# Mutating a minibinder against a phage tail protein

The target was a phage tail protein from Lachnospiraceae, or possibly one domain of it: MAKVYKTKSGDTWDIVAKEVYGDELYTSFLMGNNQKYLDYFIFPEGLLLEIQDKPDNDDDFLPDWRR

The starting design was an 88-residue minibinder: SDEELEEGAEEVLEFFKSLSDDPEIAKELEEAFKKALKNGVSLRSAVRMLVILAQLLIQKMAENGGKIDEEKAKEAMDFLADFLESLQ

Backbone model:
Amino acid sequence: MAKVYKTKSGDTWDIVAKEVYGDELYTSFLMGNNQKYLDYFIFPEGLLLEIQDKPDNDDDFLPDWRR
Amino acid sequence: SDEELEEGAEEVLEFFKSLSDDPEIAKELEEAFKKALKNGVSLRSAVRMLVILAQLLIQKMAENGGKIDEEKAKEAMDFLADFLESLQ
């Protein structure tokens, strides 16, 4: 079930990705799921971001040389 | 290296400026990038966000009535995808 993250003043996409997923590499996943807020780079307080469950497919994180 | 990241960020901004009909969007991307660095976001993270944001905005522009040349958009997306992989 998807959660909602309420932004804090000064949050950025990668800060939120690290906080909710533990790794800034999920920044693209977070941004792709919240495309209505792409005009924001640094968030004001109070935006509600949709937090989808971390993808199960580890292929998104394989280094190029492992393919 | 920091130099490669800075050069990549400049190339991303230049590609977006060349593709966009609206220079205000490119200026906003550059300002957001600089603000992120000023607020303590690492250079690598700021560049990653810039690339991802540019990719998503280019997709949105292409879908919203073709303000952008699809050939140029494809070239930019290929460059951005390759650069993003180098940041991983």

Let's begin with the site. The target offered a hydrophobic surface formed by Trp13, Met31, Leu38, Phe41 and Ile42, with the acidic Asp14, Glu24 and Asp39 nearby. The binder's helix 3 laid Met49, Ile52, Leu53 and Leu56 against that surface, while its helix 2 met the target loop carrying Phe41 and Ile42.

Every structure and binding outcome here was computed, with nothing measured. Each trial mutated the baseline, meaning the best design so far.

## Trial 1: Ala36Glu/Ala46Leu

The Ala36Glu/Ala46Leu variant was predicted to bind less tightly than the baseline. Binder Ala36, on helix 2, had rested against target Phe41, which Ala46 on helix 3 only grazed. The variant could not be placed reliably on the target. A charge or extra bulk beside that ring may have been unwelcome, and both alanines stayed.

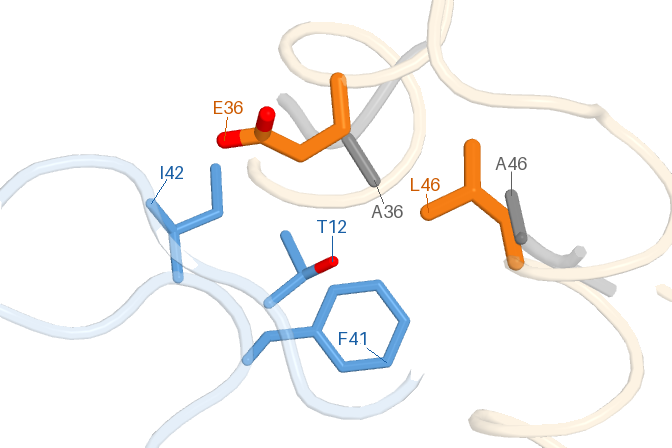
Ala36Glu/Ala46Leu is overlaid on the earlier pose, with old side chains in gray, new ones in orange, and target Thr12, Phe41 and Ile42 in blue. Only one of the repeated predictions is pictured each time, with dashes for its possible hydrogen bonds; the description keeps to bonds found in a majority of the models.

## Trial 2: Glu28Arg

For Glu28Arg, predicted binding was essentially unchanged. On the binder's helix 2, the glutamate had no lasting contact, and the arginine merely brushed target Asp39. Binder Leu53 also lost its packing against target Phe41. An opposite charge nearby was apparently not enough, and the mutation was dropped.

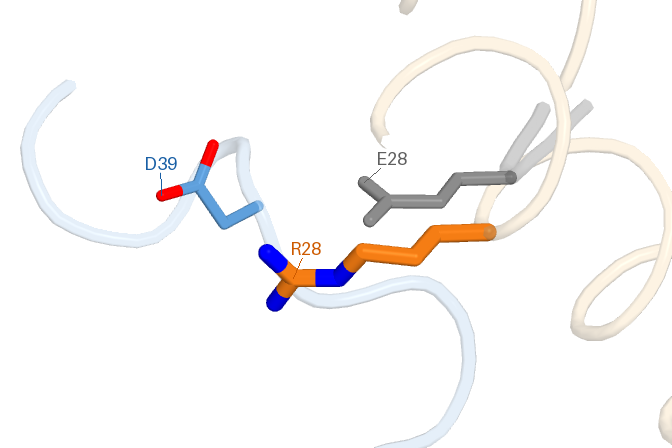
Glu28Arg is shown with target Asp39.

## Trial 3: Asn39Gln/Leu53Val

When Asn39Gln/Leu53Val went into the binder, predicted affinity rose, and this became the baseline. Both positions kept their partners: Gln39 lay against target Ile42, and Val53 against target Leu38 and Phe41. Elsewhere, binder Arg48 gained a salt bridge to target Asp14. The benefit may have been indirect, and neither mutation can be credited alone.

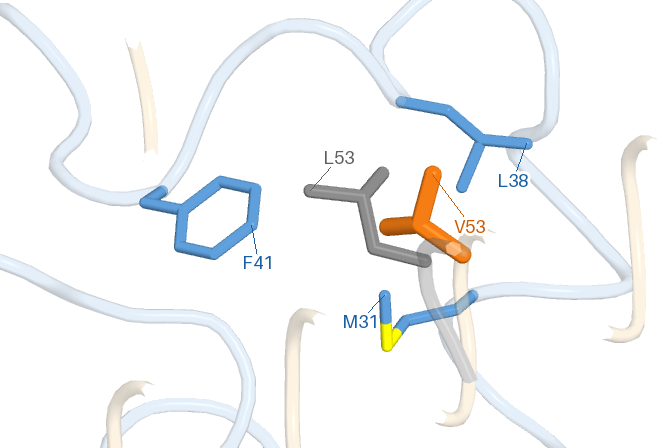
Leu53Val is shown with target Met31, Leu38 and Phe41.

## Trial 4: Phe33Leu/Arg48Leu/Leu57Tyr

The sequence containing Phe33Leu/Arg48Leu/Leu57Tyr was predicted to bind more loosely and was set aside. In the baseline, Phe33 had packed against target Phe41, Arg48 had paired with target Asp14, and Leu57 had skimmed target Leu38. No dependable arrangement emerged for the variant, but leucine cannot form a salt bridge, which suggests one cost.

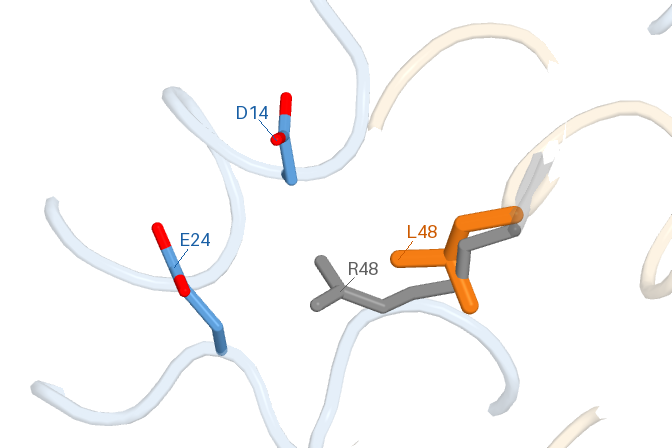
Arg48Leu appears with target Asp14 and Glu24.

## Trial 5: Arg48His/Leu56Val

With Arg48His/Leu56Val, the modelled complex was far weaker than the baseline, and its geometry was uncertain. Binder Leu56 had covered target Met31, Gly32 and Leu38. Valine is shorter, while histidine, being mostly uncharged, is a poor substitute for arginine opposite target Asp14. Either could have hurt, and neither was kept.

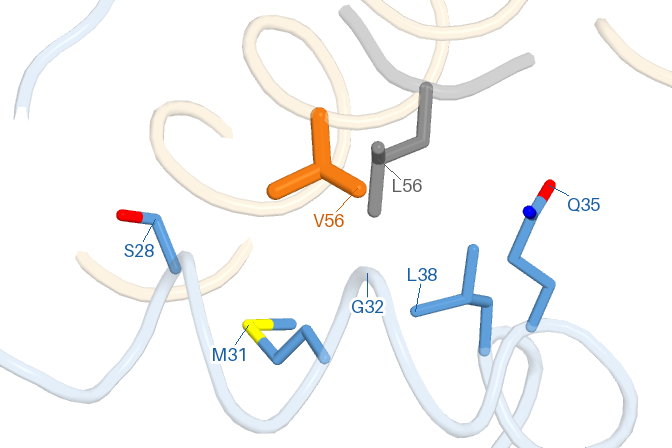
Leu56Val appears with target Met31, Gly32 and Leu38.

## Trial 6: Ser45Arg

For Ser45Arg, the predicted change in binding was an increase. The serine, on the binder's helix 3, had hydrogen-bonded to target Asp14. Arginine made a salt bridge there and a hydrogen bond to target Thr12, although binder Arg48 gave up its own bridge. The long, charged side chain evidently suited this polar spot, and it joined the baseline.

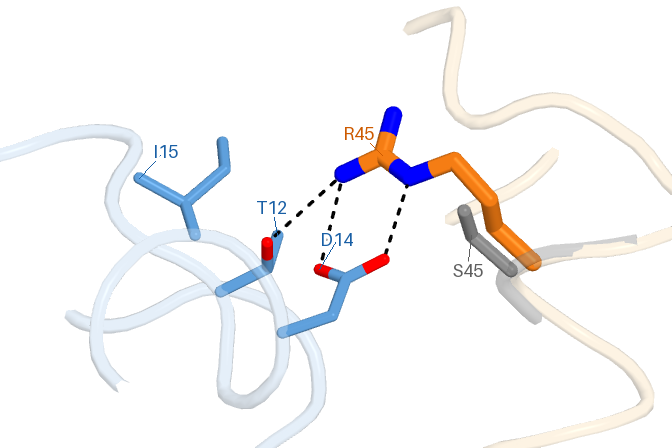
Ser45Arg is drawn with target Thr12, Asp14 and Ile15.

## Trial 7: Ala32Lys/Met49Ile/Val53Ile

Putting Ala32Lys/Met49Ile/Val53Ile into the binder raised its computed affinity, and all three were carried forward. Lys32 kept alanine's contact with target Phe41 and also reached target Asp39, hydrogen-bonding to its backbone. Ile49 held on to target Trp13 and Phe41 but left Thr12, while Ile53 added target Met31 to Leu38 and Phe41. Both the polar bond and the reshaped packing may have contributed.

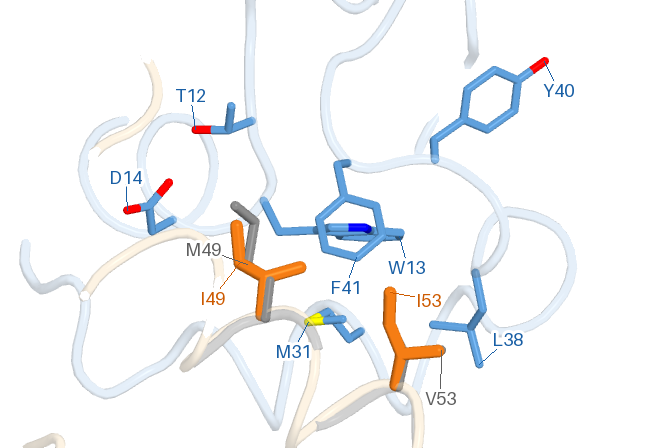
Met49Ile/Val53Ile is drawn with target Trp13, Met31, Leu38 and Phe41.

## Trial 8: Arg45Asn/Leu57His

The sequence carrying Arg45Asn/Leu57His bound more loosely in the prediction, so the baseline stood. Asn45 hydrogen-bonded to target Asp14, but lacked arginine's salt bridge and its bond to target Thr12. His57 lost leucine's faint touch on target Leu38. Binder Ala36 and Arg48 also let go of target Ile42 and Thr27, respectively. The missing charge was a plausible cause.

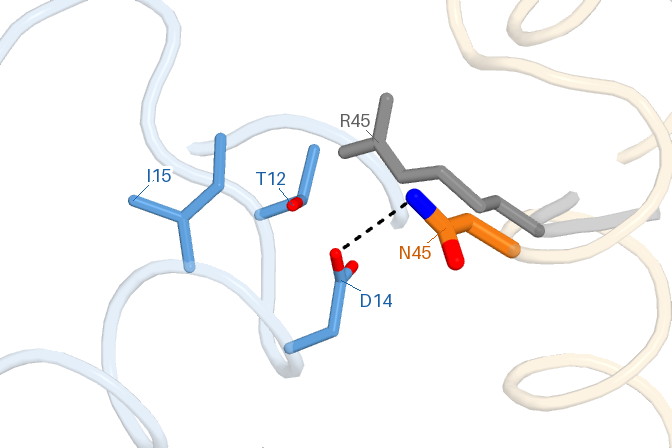
Arg45Asn is shown with target Thr12, Asp14 and Ile15.

## Trial 9: Arg48Leu/Leu50Ile

The Arg48Leu/Leu50Ile variant formed a far looser predicted complex and was discarded. By now binder Arg48 had been hydrogen-bonding to target Thr27 and the backbone of Glu24, whereas leucine simply leaned on target Asp14. Ile50 lost leucine's contact with target Phe41. The binder shifted, so that its Lys35 and Gln39 met that ring in place of its Leu29 and Phe33. The original pair may have helped hold the helices in register.

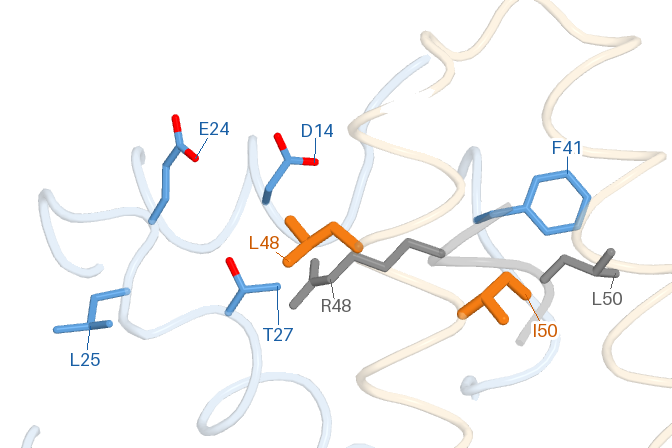
Arg48Leu/Leu50Ile is shown with target Asp14, Glu24, Thr27 and Phe41.

## Trial 10: Leu29Val/Phe33Tyr/Gln88Glu

For Leu29Val/Phe33Tyr/Gln88Glu, computed binding decreased, and the baseline stayed. Binder Leu29 had packed against target Phe41, which the shorter valine scarcely reached. Tyr33 preserved phenylalanine's contact with that ring, and the binder's terminal Glu88 pressed on target Leu25 more than glutamine had. Thinner cover around the ring offered one possible explanation.

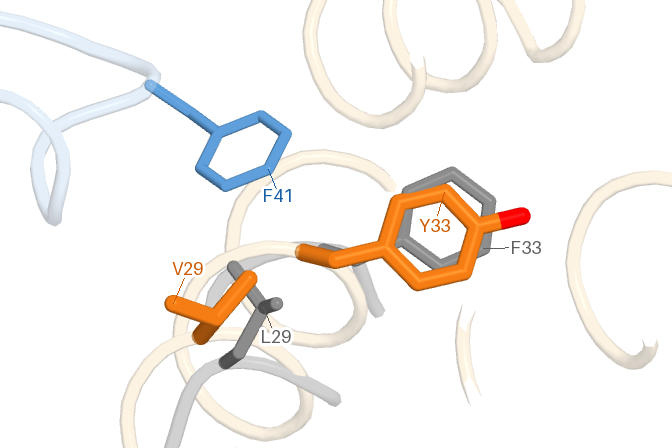
Leu29Val/Phe33Tyr appears with target Phe41.

## Trial 11: Ala36Lys/Leu56Glu

When Ala36Lys/Leu56Glu was introduced, predicted affinity fell sharply, and the pair was rejected. Binder Ala36 had sat against target Phe41 and Ile42, and binder Leu56 against target Met31, Gly32 and Leu38. The variant found no convincing position, probably because burying charges against nonpolar surfaces strips away their water with little in return.

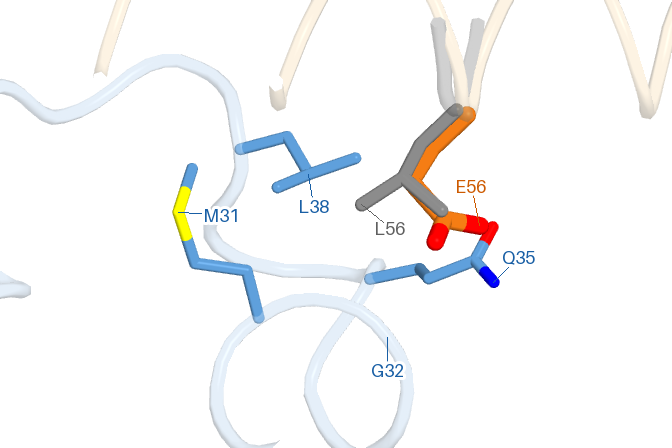
Leu56Glu is overlaid on the earlier pose beside target Met31, Gly32, Gln35 and Leu38.

## Trial 12: Lys32Glu/Gln39Asp/Arg48Glu

The sequence containing Lys32Glu/Gln39Asp/Arg48Glu was predicted to bind far more loosely, with no trustworthy placement, and went no further. Binder Lys32 had engaged target Asp39 and Phe41, Gln39 had touched target Ile42, and Arg48 had bonded to target Glu24 and Thr27. Adding acids opposite an already acidic site likely brought repulsion.

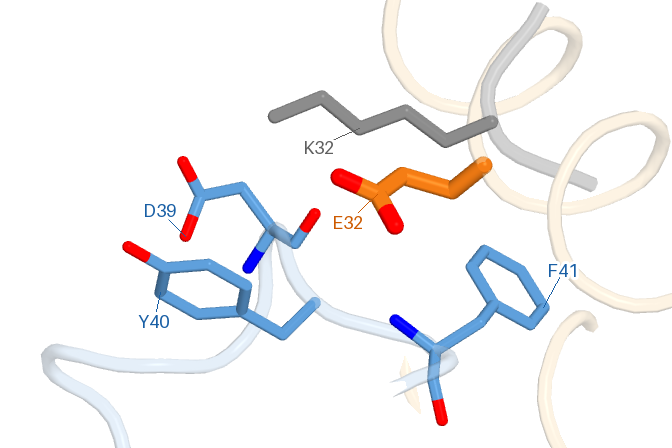
Lys32Glu is overlaid on the earlier pose beside target Asp39, Tyr40 and Phe41.

## Trial 13: Lys60Gln/Ala73Val

With Lys60Gln/Ala73Val, the modelled complex was tighter, and both mutations entered the baseline. On the binder's helix 3, Lys60 had hardly reached target Gln35, whereas Gln60 hydrogen-bonded to it, as amides readily do. Position 73, on helix 4, had no persistent target contact before or after. The new bond was the visible difference, though valine might have acted within the binder.

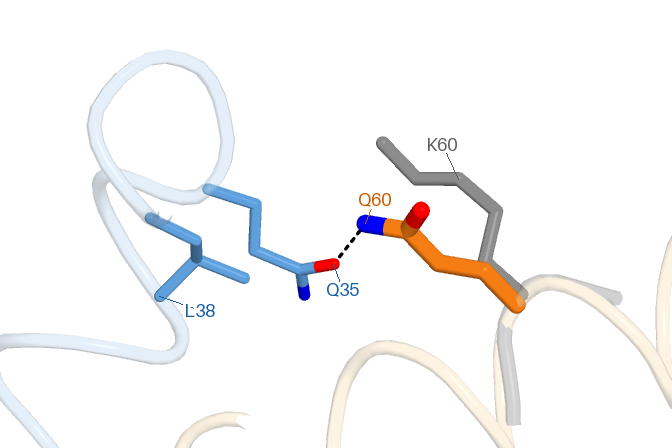
Lys60Gln is drawn with target Gln35 and Leu38.

## Trial 14: Ile49Glu/Gln60Leu

For Ile49Glu/Gln60Leu, the predicted change was a large decrease in binding, and neither was retained. The variant's position was unresolved, so we can reason only from the old contacts. Glutamate put a charge where binder Ile49 had met target Trp13 and Phe41, and leucine's side chain could not hydrogen-bond to target Gln35.

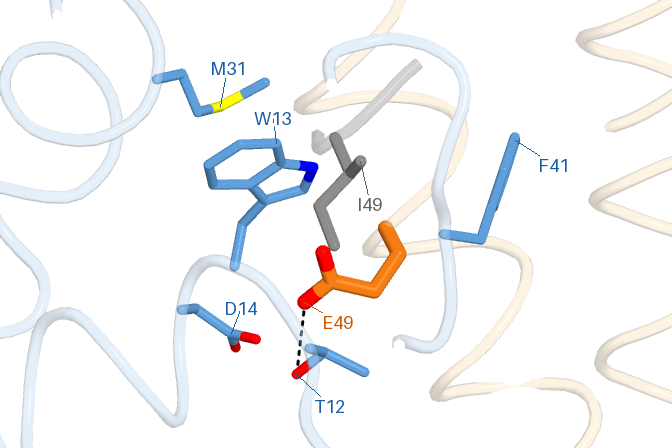
Ile49Glu is drawn with target Trp13, Asp14 and Phe41.

## Trial 15: Lys32Met/Leu57Ala

Putting Lys32Met/Leu57Ala into the binder lowered its expected affinity greatly, leaving the baseline in place. Met32 still lay against target Asp39 and Phe41, but lacked the backbone hydrogen bond and salt bridge that lysine by then made with that aspartate. Ala57 lost leucine's marginal contact with target Leu38, and binder Arg48 lost its bonds to target Glu24 and Thr27. Packing alone seemed unable to replace those polar links.

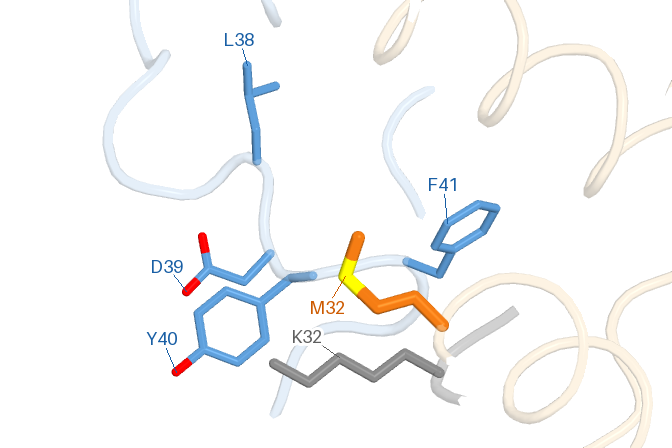
Lys32Met is shown with target Leu38, Asp39, Tyr40 and Phe41.

## Trial 16: Ile49Glu/Leu84Ile

The sequence carrying Ile49Glu/Leu84Ile bound far more loosely in the prediction, had no reliable orientation, and was dropped. Binder Leu84, on helix 4, had only grazed target Ser28. Ile49Glu had now fared badly with different companions, which pointed to the charge beside target Trp13 and Phe41, although it was never tried alone.

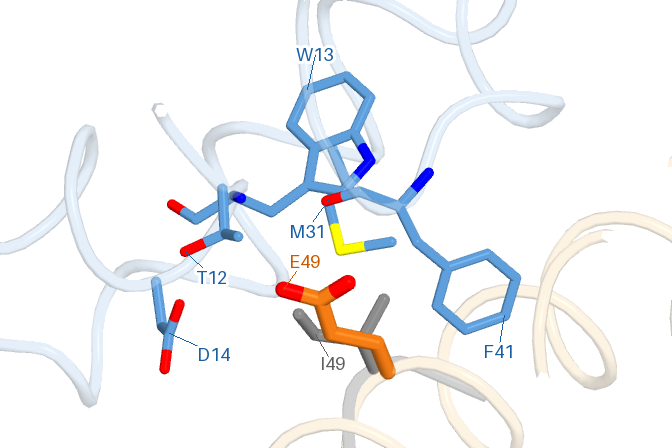
Ile49Glu is overlaid on the earlier pose beside target Trp13, Asp14 and Phe41.

## Trial 17: Leu57Arg/Gln59Lys/Ala62Val

The Leu57Arg/Gln59Lys/Ala62Val variant formed a tighter predicted complex, and these helix 3 mutations were kept. Where leucine had only skimmed target Leu38, Arg57 packed against it and formed a salt bridge with target Asp39. Binder position 59, previously unengaged, now met target Trp65, as did binder Met77. Position 62 remained without a steady partner. Long basic side chains plausibly helped by offering a hydrocarbon stem as well as a charge.

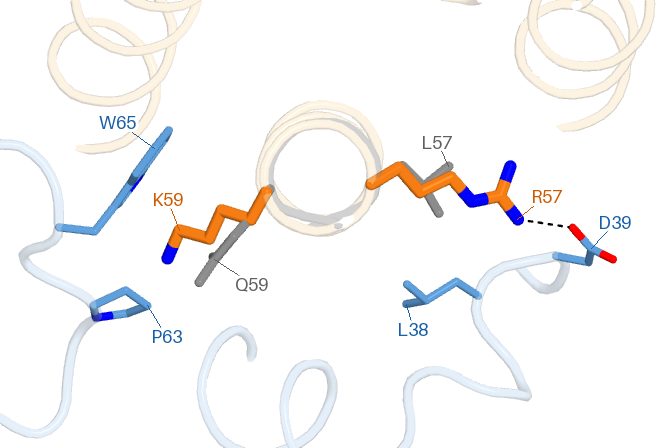
Leu57Arg/Gln59Lys appears with target Leu38, Asp39, Pro63 and Trp65.

## The final design

That variant was the best overall, predicted to bind far more tightly than the start through a confidently modelled interface. It carried Ala32Lys/Asn39Gln/Ser45Arg/Met49Ile/Leu53Ile/Leu57Arg/Gln59Lys/Lys60Gln/Ala62Val/Ala73Val.

Its sequence was: SDEELEEGAEEVLEFFKSLSDDPEIAKELEEKFKKALKQGVSLRRAVRILVIIAQLRIKQMVENGGKIDEEKVKEAMDFLADFLESLQ

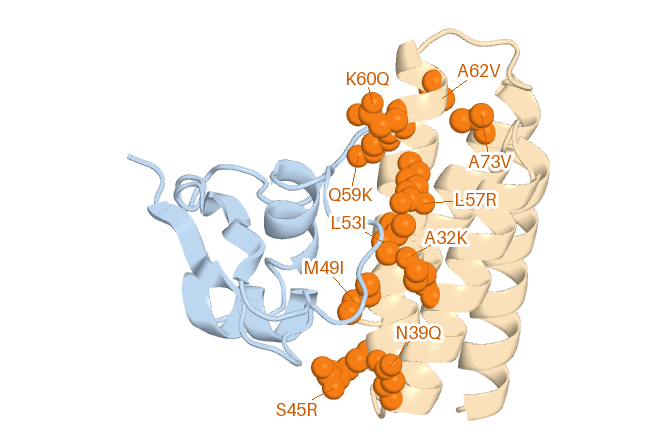
The whole final complex shows the target in pale blue and the binder in pale orange, with side chains that differ from the start as orange spheres.

## What this target wants from a binder

The predictions favored a hydrophobic center. Binder Leu29, Phe33, a small Ala36 and Leu50 surrounded target Phe41, while binder Ile49, Ile52, Ile53 and Leu56 covered the surface formed by target Trp13, Met31 and Leu38.

Around that center, they favored long basic or polar side chains. The clearest case was binder Arg45, opposite target Thr12 and Asp14, because it was introduced alone. Support for the rest came from combined mutations: Lys32 and Arg57 at target Asp39, Gln60 at target Gln35, and Lys59 against target Trp65. Binder Arg48 also seemed worth keeping. It was not among the final contacts, but every variant that replaced it fared worse.

The predictions disfavored variants that put charges at binder positions 36, 49 or 56, shortened Leu29 or Leu56, or exchanged the basic residues at 32, 45 or 48 for neutral or acidic ones. So the design they point to keeps its center nonpolar and closely packed, and places positive charges where they can reach the target's acids.